The target was actin-related protein 2/3 complex subunit 3 from flowering plants (Mesangiospermae): MVYHSSFVDDDGIIKACGCPLLPLKTHIKGPAPASDPDKADIVDEAITFFRANVFFKNFHVKSPADKLLIYLTFYINIALKRLEGCRTLAVGTKAIINLGLEKVPVPGEPGFPFPGLFTLPQSQEEAEMLRNYLKQIREEMSGRLLSCAYRANGFPNKWWLAFAKRKFMNIVIL

The starting design was an 82-residue minibinder: ERVYRSIEEAVEAARREYGEEAFEKGYRVIEKNLLAGNLGRIALEAAELPDEAFSSSYWLFKAAESAGFERFREFLRRRRAQ

Computed backbone of the complex, before any changes:
Amino acid sequence: MVYHSSFVDDDGIIKACGCPLLPLKTHIKGPAPASDPDKADIVDEAITFFRANVFFKNFHVKSPADKLLIYLTFYINIALKRLEGCRTLAVGTKAIINLGLEKVPVPGEPGFPFPGLFTLPQSQEEAEMLRNYLKQIREEMSGRLLSCAYRANGFPNKWWLAFAKRKFMNIVIL
Amino acid sequence: ERVYRSIEEAVEAARREYGEEAFEKGYRVIEKNLLAGNLGRIALEAAELPDEAFSSSYWLFKAAESAGFERFREFLRRRRAQ
């Protein structure tokens, strides 16, 4: 809860379904504006805040960018769960590619994980804009997560992968 | 679930799990911020650590949460005096 998005929804940011299409540091094709490669983007923020947010149990939305942060936090959990049991970077990469081939629902479609978080699309064009943004940002996130989930030697970082279970490290002092 | 009889036991278990270097980096974040009474800063500082050190500070934070933060602060003060 302490770690809300620092990104503002200024006049230059296009929205789809109430989701701000924030700039990305990415080579992946899609509707996101290019971001300054020397500054953090929303994907960096989501990864950093994912680790910080495991210290706290609650999340309150303060801005439209926080809605995207919630969505990305959900996606990180899915991706890490898909990497569970993938003992090498090579196997994990294949699993993440397969995850990227799965359908990406938008608000109003079956399987969208947060009914009510984003507004329903008012047109097919708006729905497809959001779908393409979510595809783009998920693919970029997946690539960065592989760098977190596997060490330089290609073997798993078990502490990163354990977060997906949300039962990570229950410690009791008598 | 990991159950320890004392704070010392849980802390030494973290040292064994992560190794001396990663443990000390995580411990320093916890020690500094718990003694200063700034729980929010723990998450920010820990998030910037290398993975093993981050995991060490998370372990220690959960131990402190379970034991009670003031009880854990007293442990930290005693250890610092040694």

The site had two parts. The binder's third and fourth helices covered a largely hydrophobic surface around target R51, A52, F55, W159 and F163. Its N-terminal strand paired, backbone to backbone, with the target's tail from N170 to L174.

All structures and outcomes here came from computation, and none was measured. Each step mutated the incumbent, meaning the best design so far.

## Step 1: R71N

R71N, in the binder's fifth helix, left the ranking about the same. The arginine had hydrogen-bonded to the backbone of target L174, whereas the shorter asparagine made no lasting contact. That bond therefore seemed dispensable, but the starting design remained the incumbent.

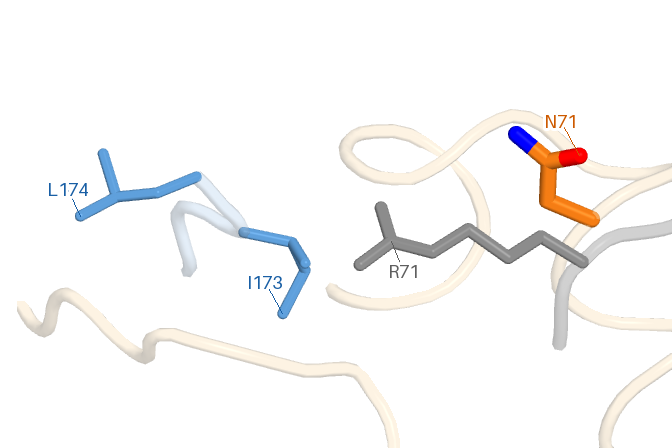
R71N near target I173 and L174, with the old side chain in gray, the new one in orange and target residues in blue. These views use one predicted model apiece and draw its polar contacts as dashes; the text goes by what most predictions agree on, which may be fewer bonds.

## Step 2: L44I

The third-helix mutation L44I was expected neither to help nor to hurt. Both isomers rested against target Y3, suggesting that this contact tolerated either branching pattern. The binder kept L44.

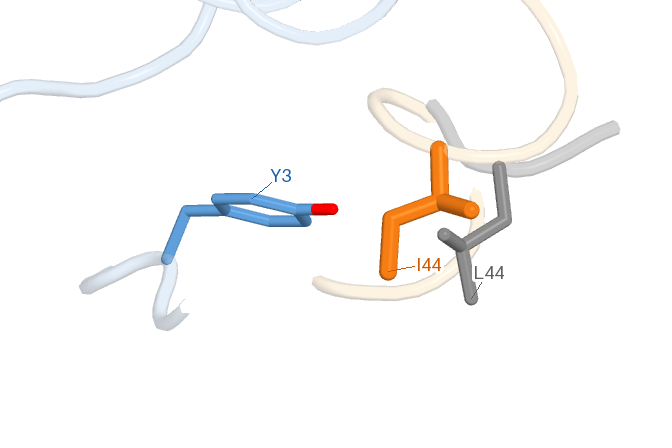
L44I beside target Y3.

## Step 3: F54Y

With F54Y in its fourth helix, the design was expected to be a stronger binder. Phenylalanine had lain against target R51, F55 and F163. Tyrosine preserved those contacts, reached target W159 and hydrogen-bonded to the backbone of R51. Binder A47 also met target R51, and binder K62 bonded to the backbone of target F55.

The added hydroxyl probably supplied a polar anchor without sacrificing aromatic packing. This variant became the incumbent.

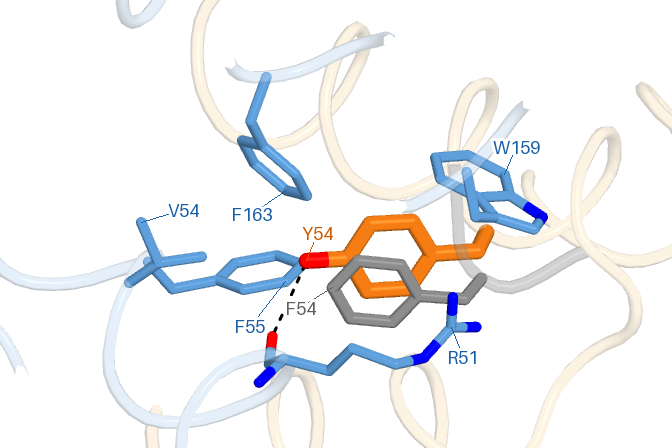
F54Y among target R51, V54, F55, W159 and F163.

## Step 4: S6D

S6D ranked far lower and was discarded. The serine, in the loop after the binder's strand, had only grazed target I173, yet the aspartate variant could not be placed reliably on the target. So faint a contact did not explain the drop; the loop's shape may have depended on serine.

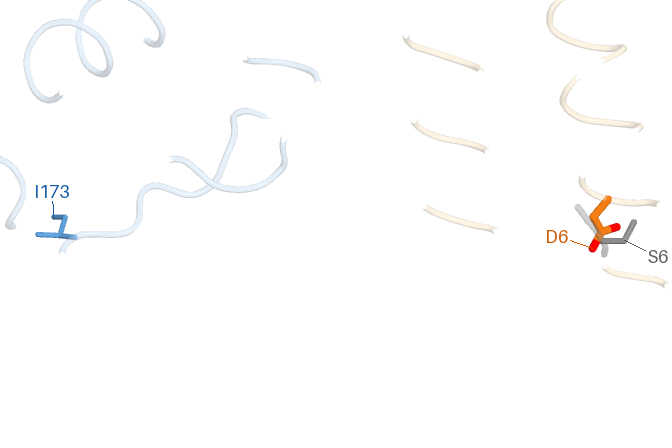
S6D near target I173.

## Step 5: D51F

D51F, in the fourth helix, was expected to hurt. The aspartate had formed a salt bridge with target R51, along with packing and a backbone hydrogen bond to target W159. Phenylalanine lay against target N157, W159 and W160 but lost both polar links, while binder S66 lost its bond to target I171. New aromatic packing apparently could not repay these losses, so D51 stayed.

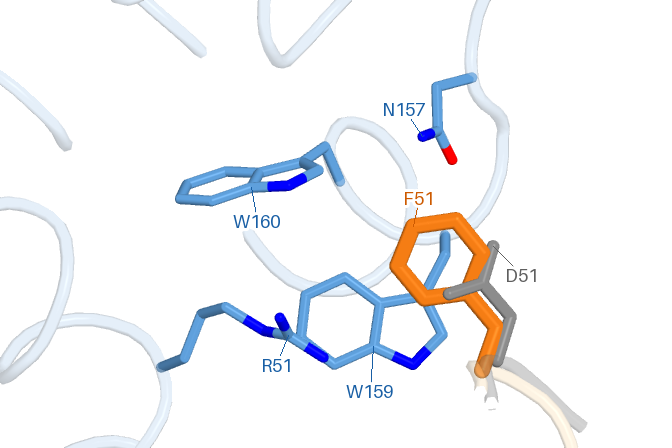
D51F with target R51, N157, W159 and W160.

## Step 6: S6A and Y54S

Combining S6A with Y54S was expected to give a much weaker binder. No dependable arrangement of the complex emerged. Serine at binder position 54 removed the ring that had touched target R51, F55, W159 and F163, a plausible cause, although the loop mutation could also have been responsible. Neither was kept.

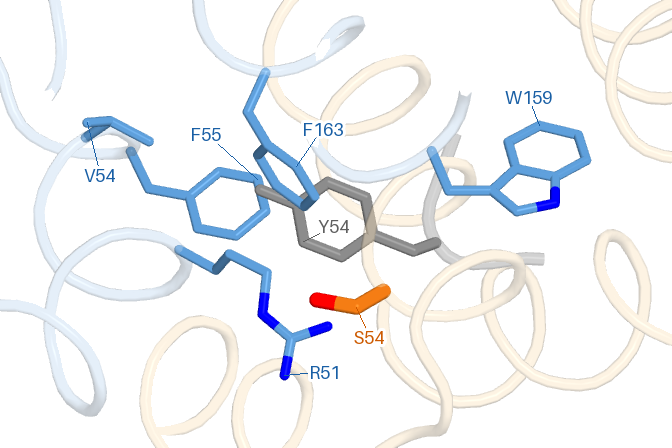
Y54S among target R51, V54, F55, W159 and F163.

## Step 7: S6I and R71K

The pair S6I and R71K ranked far below the incumbent and was dropped. With the binding geometry uncertain, the fate of the old contacts with target I173 and L174 could not be read. Earlier tolerance of R71N cast more suspicion on binder position 6, but this step did not separate the mutations.

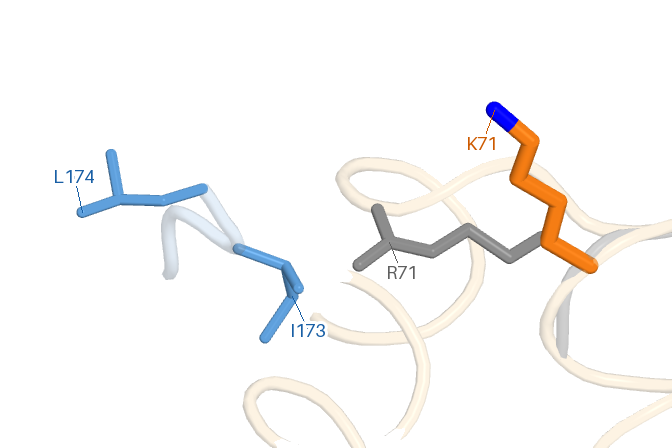
R71K near target I173 and L174, with the variant superimposed on the earlier design's pose.

## Step 8: G40E and A81R

Together, G40E and A81R were expected to help, and both entered the incumbent. In the third helix, glycine had brushed target V2 and F56; glutamate brushed these and target M1. Position 81, in the fifth helix, had no persistent target contact before or after. Binder L39 gained packing against target F56, while binder K62 and A63 lost contacts with the target's tail.

These contacts offered no clear explanation. Glutamate generally suits a helix better than glycine does, but neither mutation could be credited alone.

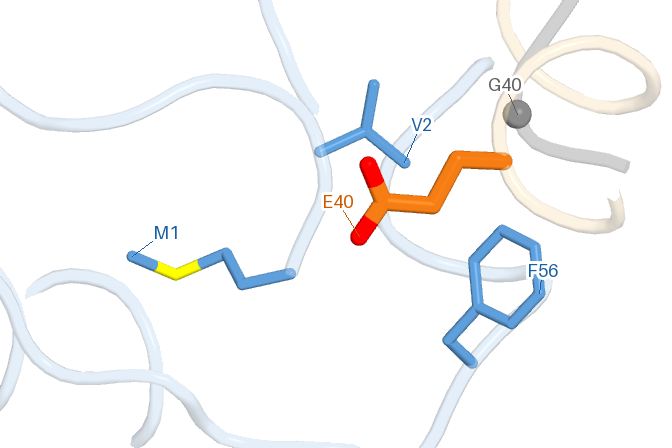
G40E near target M1, V2 and F56.

## Step 9: L49P

L49P, in the loop between the third and fourth helices, was expected to hurt badly. The leucine's backbone had hydrogen-bonded to target R51, and the proline variant had no well-defined placement. Proline restricts the backbone and lacks an amide hydrogen, so it may have distorted this turn. The binder retained L49.

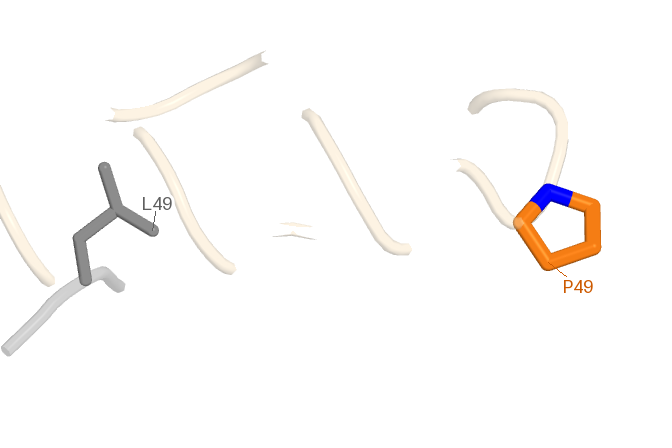
L49P, with the variant overlaid on the earlier design's pose and no target residue near enough to draw.

## Step 10: E1Y

At the binder's N-terminus, E1Y ranked lower and was set aside. Tyrosine touched target N170 and V172 just as glutamate had, though binder L39 lost its contact with target F56. The negative charge may have mattered, but the local contacts did not show how.

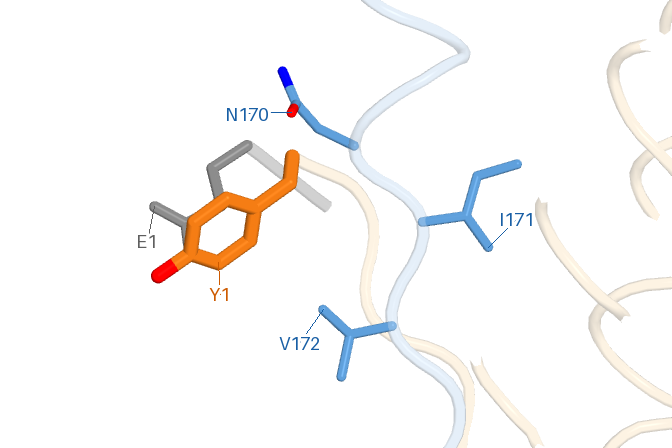
E1Y beside target N170, I171 and V172.

## Step 11: Y54F

The reversion Y54F was expected to produce a far weaker binder. Phenylalanine sat against target R51, V54 and F55 but lost W159, F163 and the hydrogen bond to the R51 backbone. Binder A47 also let go of target R51. Since the side chains differed only by a hydroxyl, this supported the inference from step 3, and Y54 stayed.

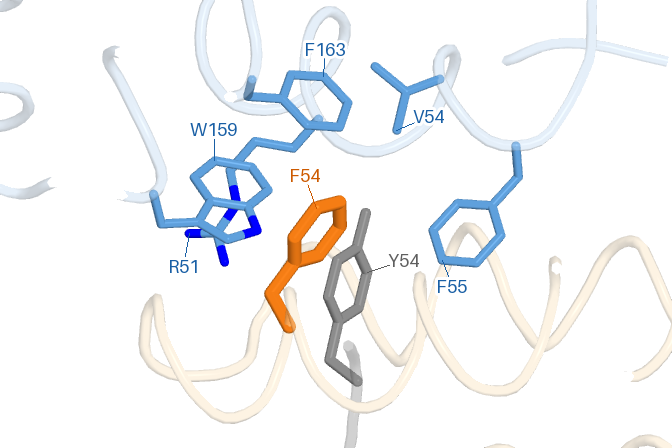
Y54F among target R51, V54, F55, W159 and F163.

## Step 12: A47W

A47W, in the third helix, ranked much lower. Alanine had nestled against target R51 and A52, with a backbone hydrogen bond to R51. Tryptophan additionally reached target Y3 and T48, but the bond vanished, as did the contact of binder L39 with target F56. The bulky ring probably disturbed a close fit despite touching more residues. It was rejected.

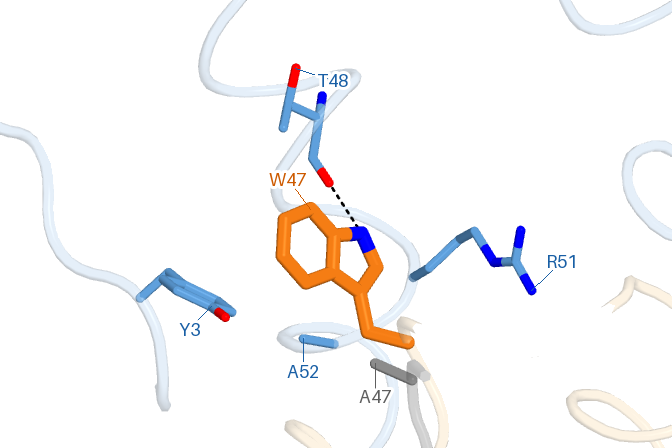
A47W with target Y3, T48, R51 and A52.

## Step 13: E1M

The E1M variant was expected to be a weaker binder, so glutamate remained. Methionine kept the contacts with target N170 and V172, leaving no visible cause. Like tyrosine in step 10, it was uncharged, which hinted at an electrostatic role for binder E1.

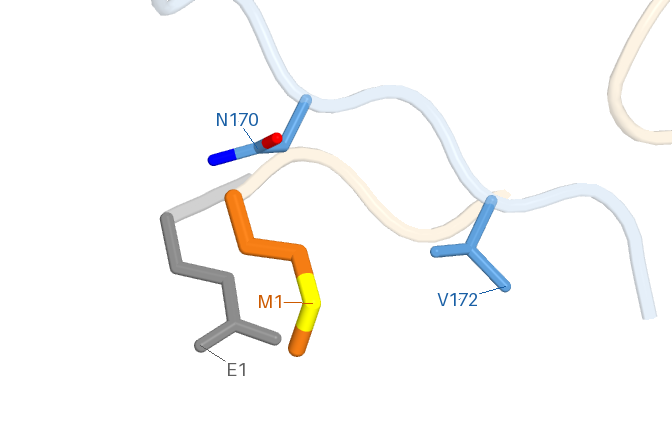
E1M beside target N170 and V172.

## Step 14: Y4F

In the binder's strand, Y4F was expected to hurt. Both rings lay against target I171 and I173, and the backbone bonds to target V172 and L174 survived. Binder Y58 and K62 even gained packing, so the contacts did not reveal why the hydroxyl mattered. Y4 was retained.

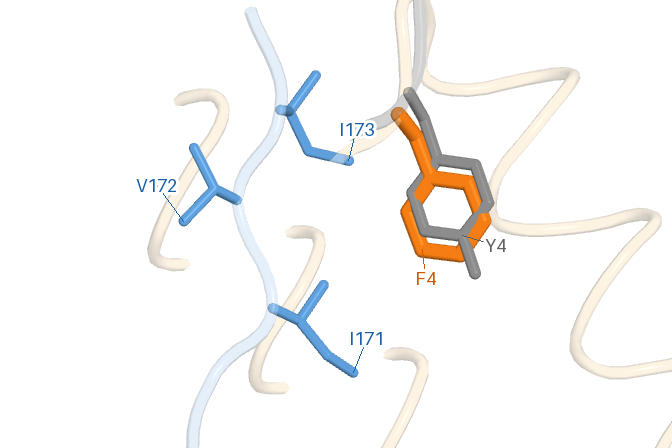
Y4F along target I171, V172 and I173, with the old binder superimposed on the new pose.

## Step 15: A43H

A43H sent the design far lower in the ranking and was not kept. This third-helix alanine had fitted against target A52, F55 and F56, whereas the histidine variant yielded no trustworthy complex. A larger, more polar side chain probably could not be accommodated on that hydrophobic patch.

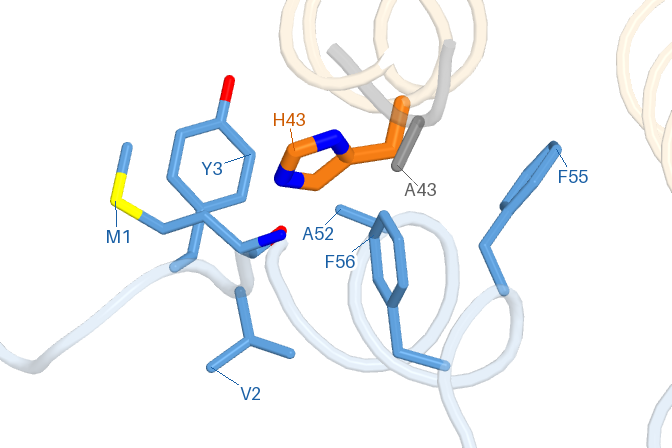
A43H with target M1, V2, Y3, A52, F55 and F56.

## Step 16: R5I

R5I, just beyond the binder's strand, ranked about level with the incumbent. Arginine had scarcely reached target L174. Isoleucine lay against target I171 and I173 and formed backbone bonds with V172 and L174, while binder V3 took over from binder R2 in pairing with target N170 and V172. The strand appeared to have slipped by one residue for no net gain, and the incumbent stood.

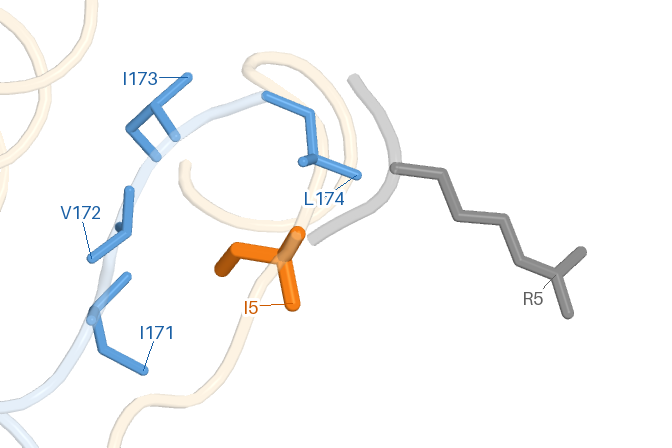
R5I along target I171, V172, I173 and L174.

## Step 17: S55W

S55W, in the fourth helix, was expected to make a stronger binder. Serine had hydrogen-bonded to target R166. Tryptophan traded that bond for packing against target W159, A162, F163, R166 and M169. Among other shifts, binder I7 and A10 met target I173 as binder Y4 left it. The broad indole ring probably covered a hydrophobic surface that serine was too small to use. The mutation was kept.

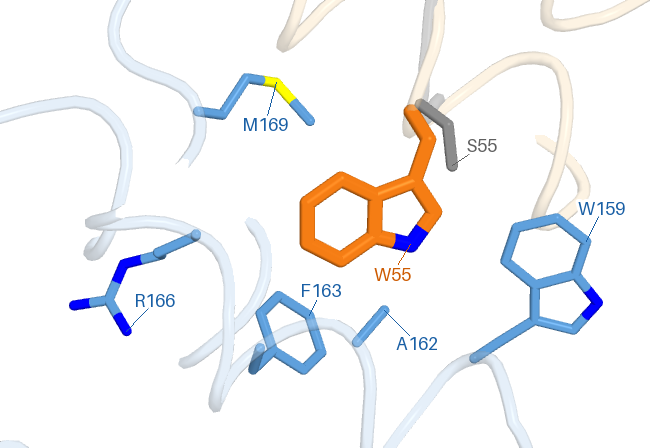
S55W among target W159, A162, F163, R166 and M169.

## What the target favored

The best design carried G40E, F54Y, S55W and A81R, and ranked far higher than the start: ERVYRSIEEAVEAARREYGEEAFEKGYRVIEKNLLAGNLERIALEAAELPDEAYWSSYWLFKAAESAGFERFREFLRRRRRQ

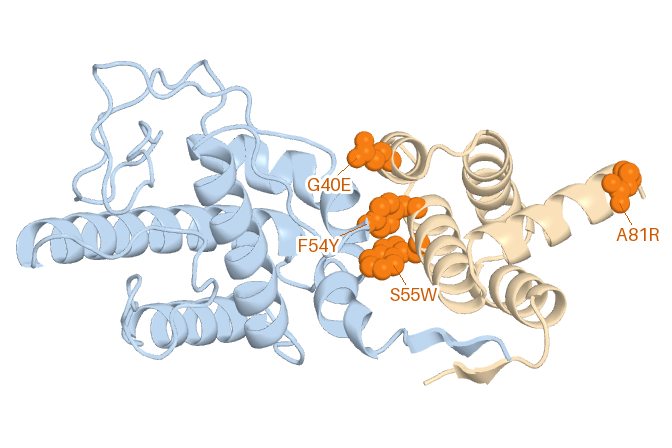
The final complex, with the target in pale blue, the binder in pale orange and side chains that differ from the start as orange spheres.

In the confidently predicted final interface, the binder's fourth helix presented an aromatic face. The predictions favored tyrosine at position 54, combining packing with a bond to the target's R51 backbone, and tryptophan at 55, spread over the patch around target W159 and F163. They also favored aspartate at binder position 51 opposite target R51, and small alanines at 43 and 47, close to target A52. Binder I42, A46, Y58 and F61 surrounded target F55 but were never varied.

Along the target's tail, the modelled interface relied on backbone pairing by binder R2 and Y4, with glutamate preferred at position 1, tyrosine at 4 and serine at 6. The predictions argued against bulk at binder positions 43 and 47, proline at 49, aspartate at 6, hydrophobic replacements for E1 or D51, and removing the hydroxyl from Y4 or Y54.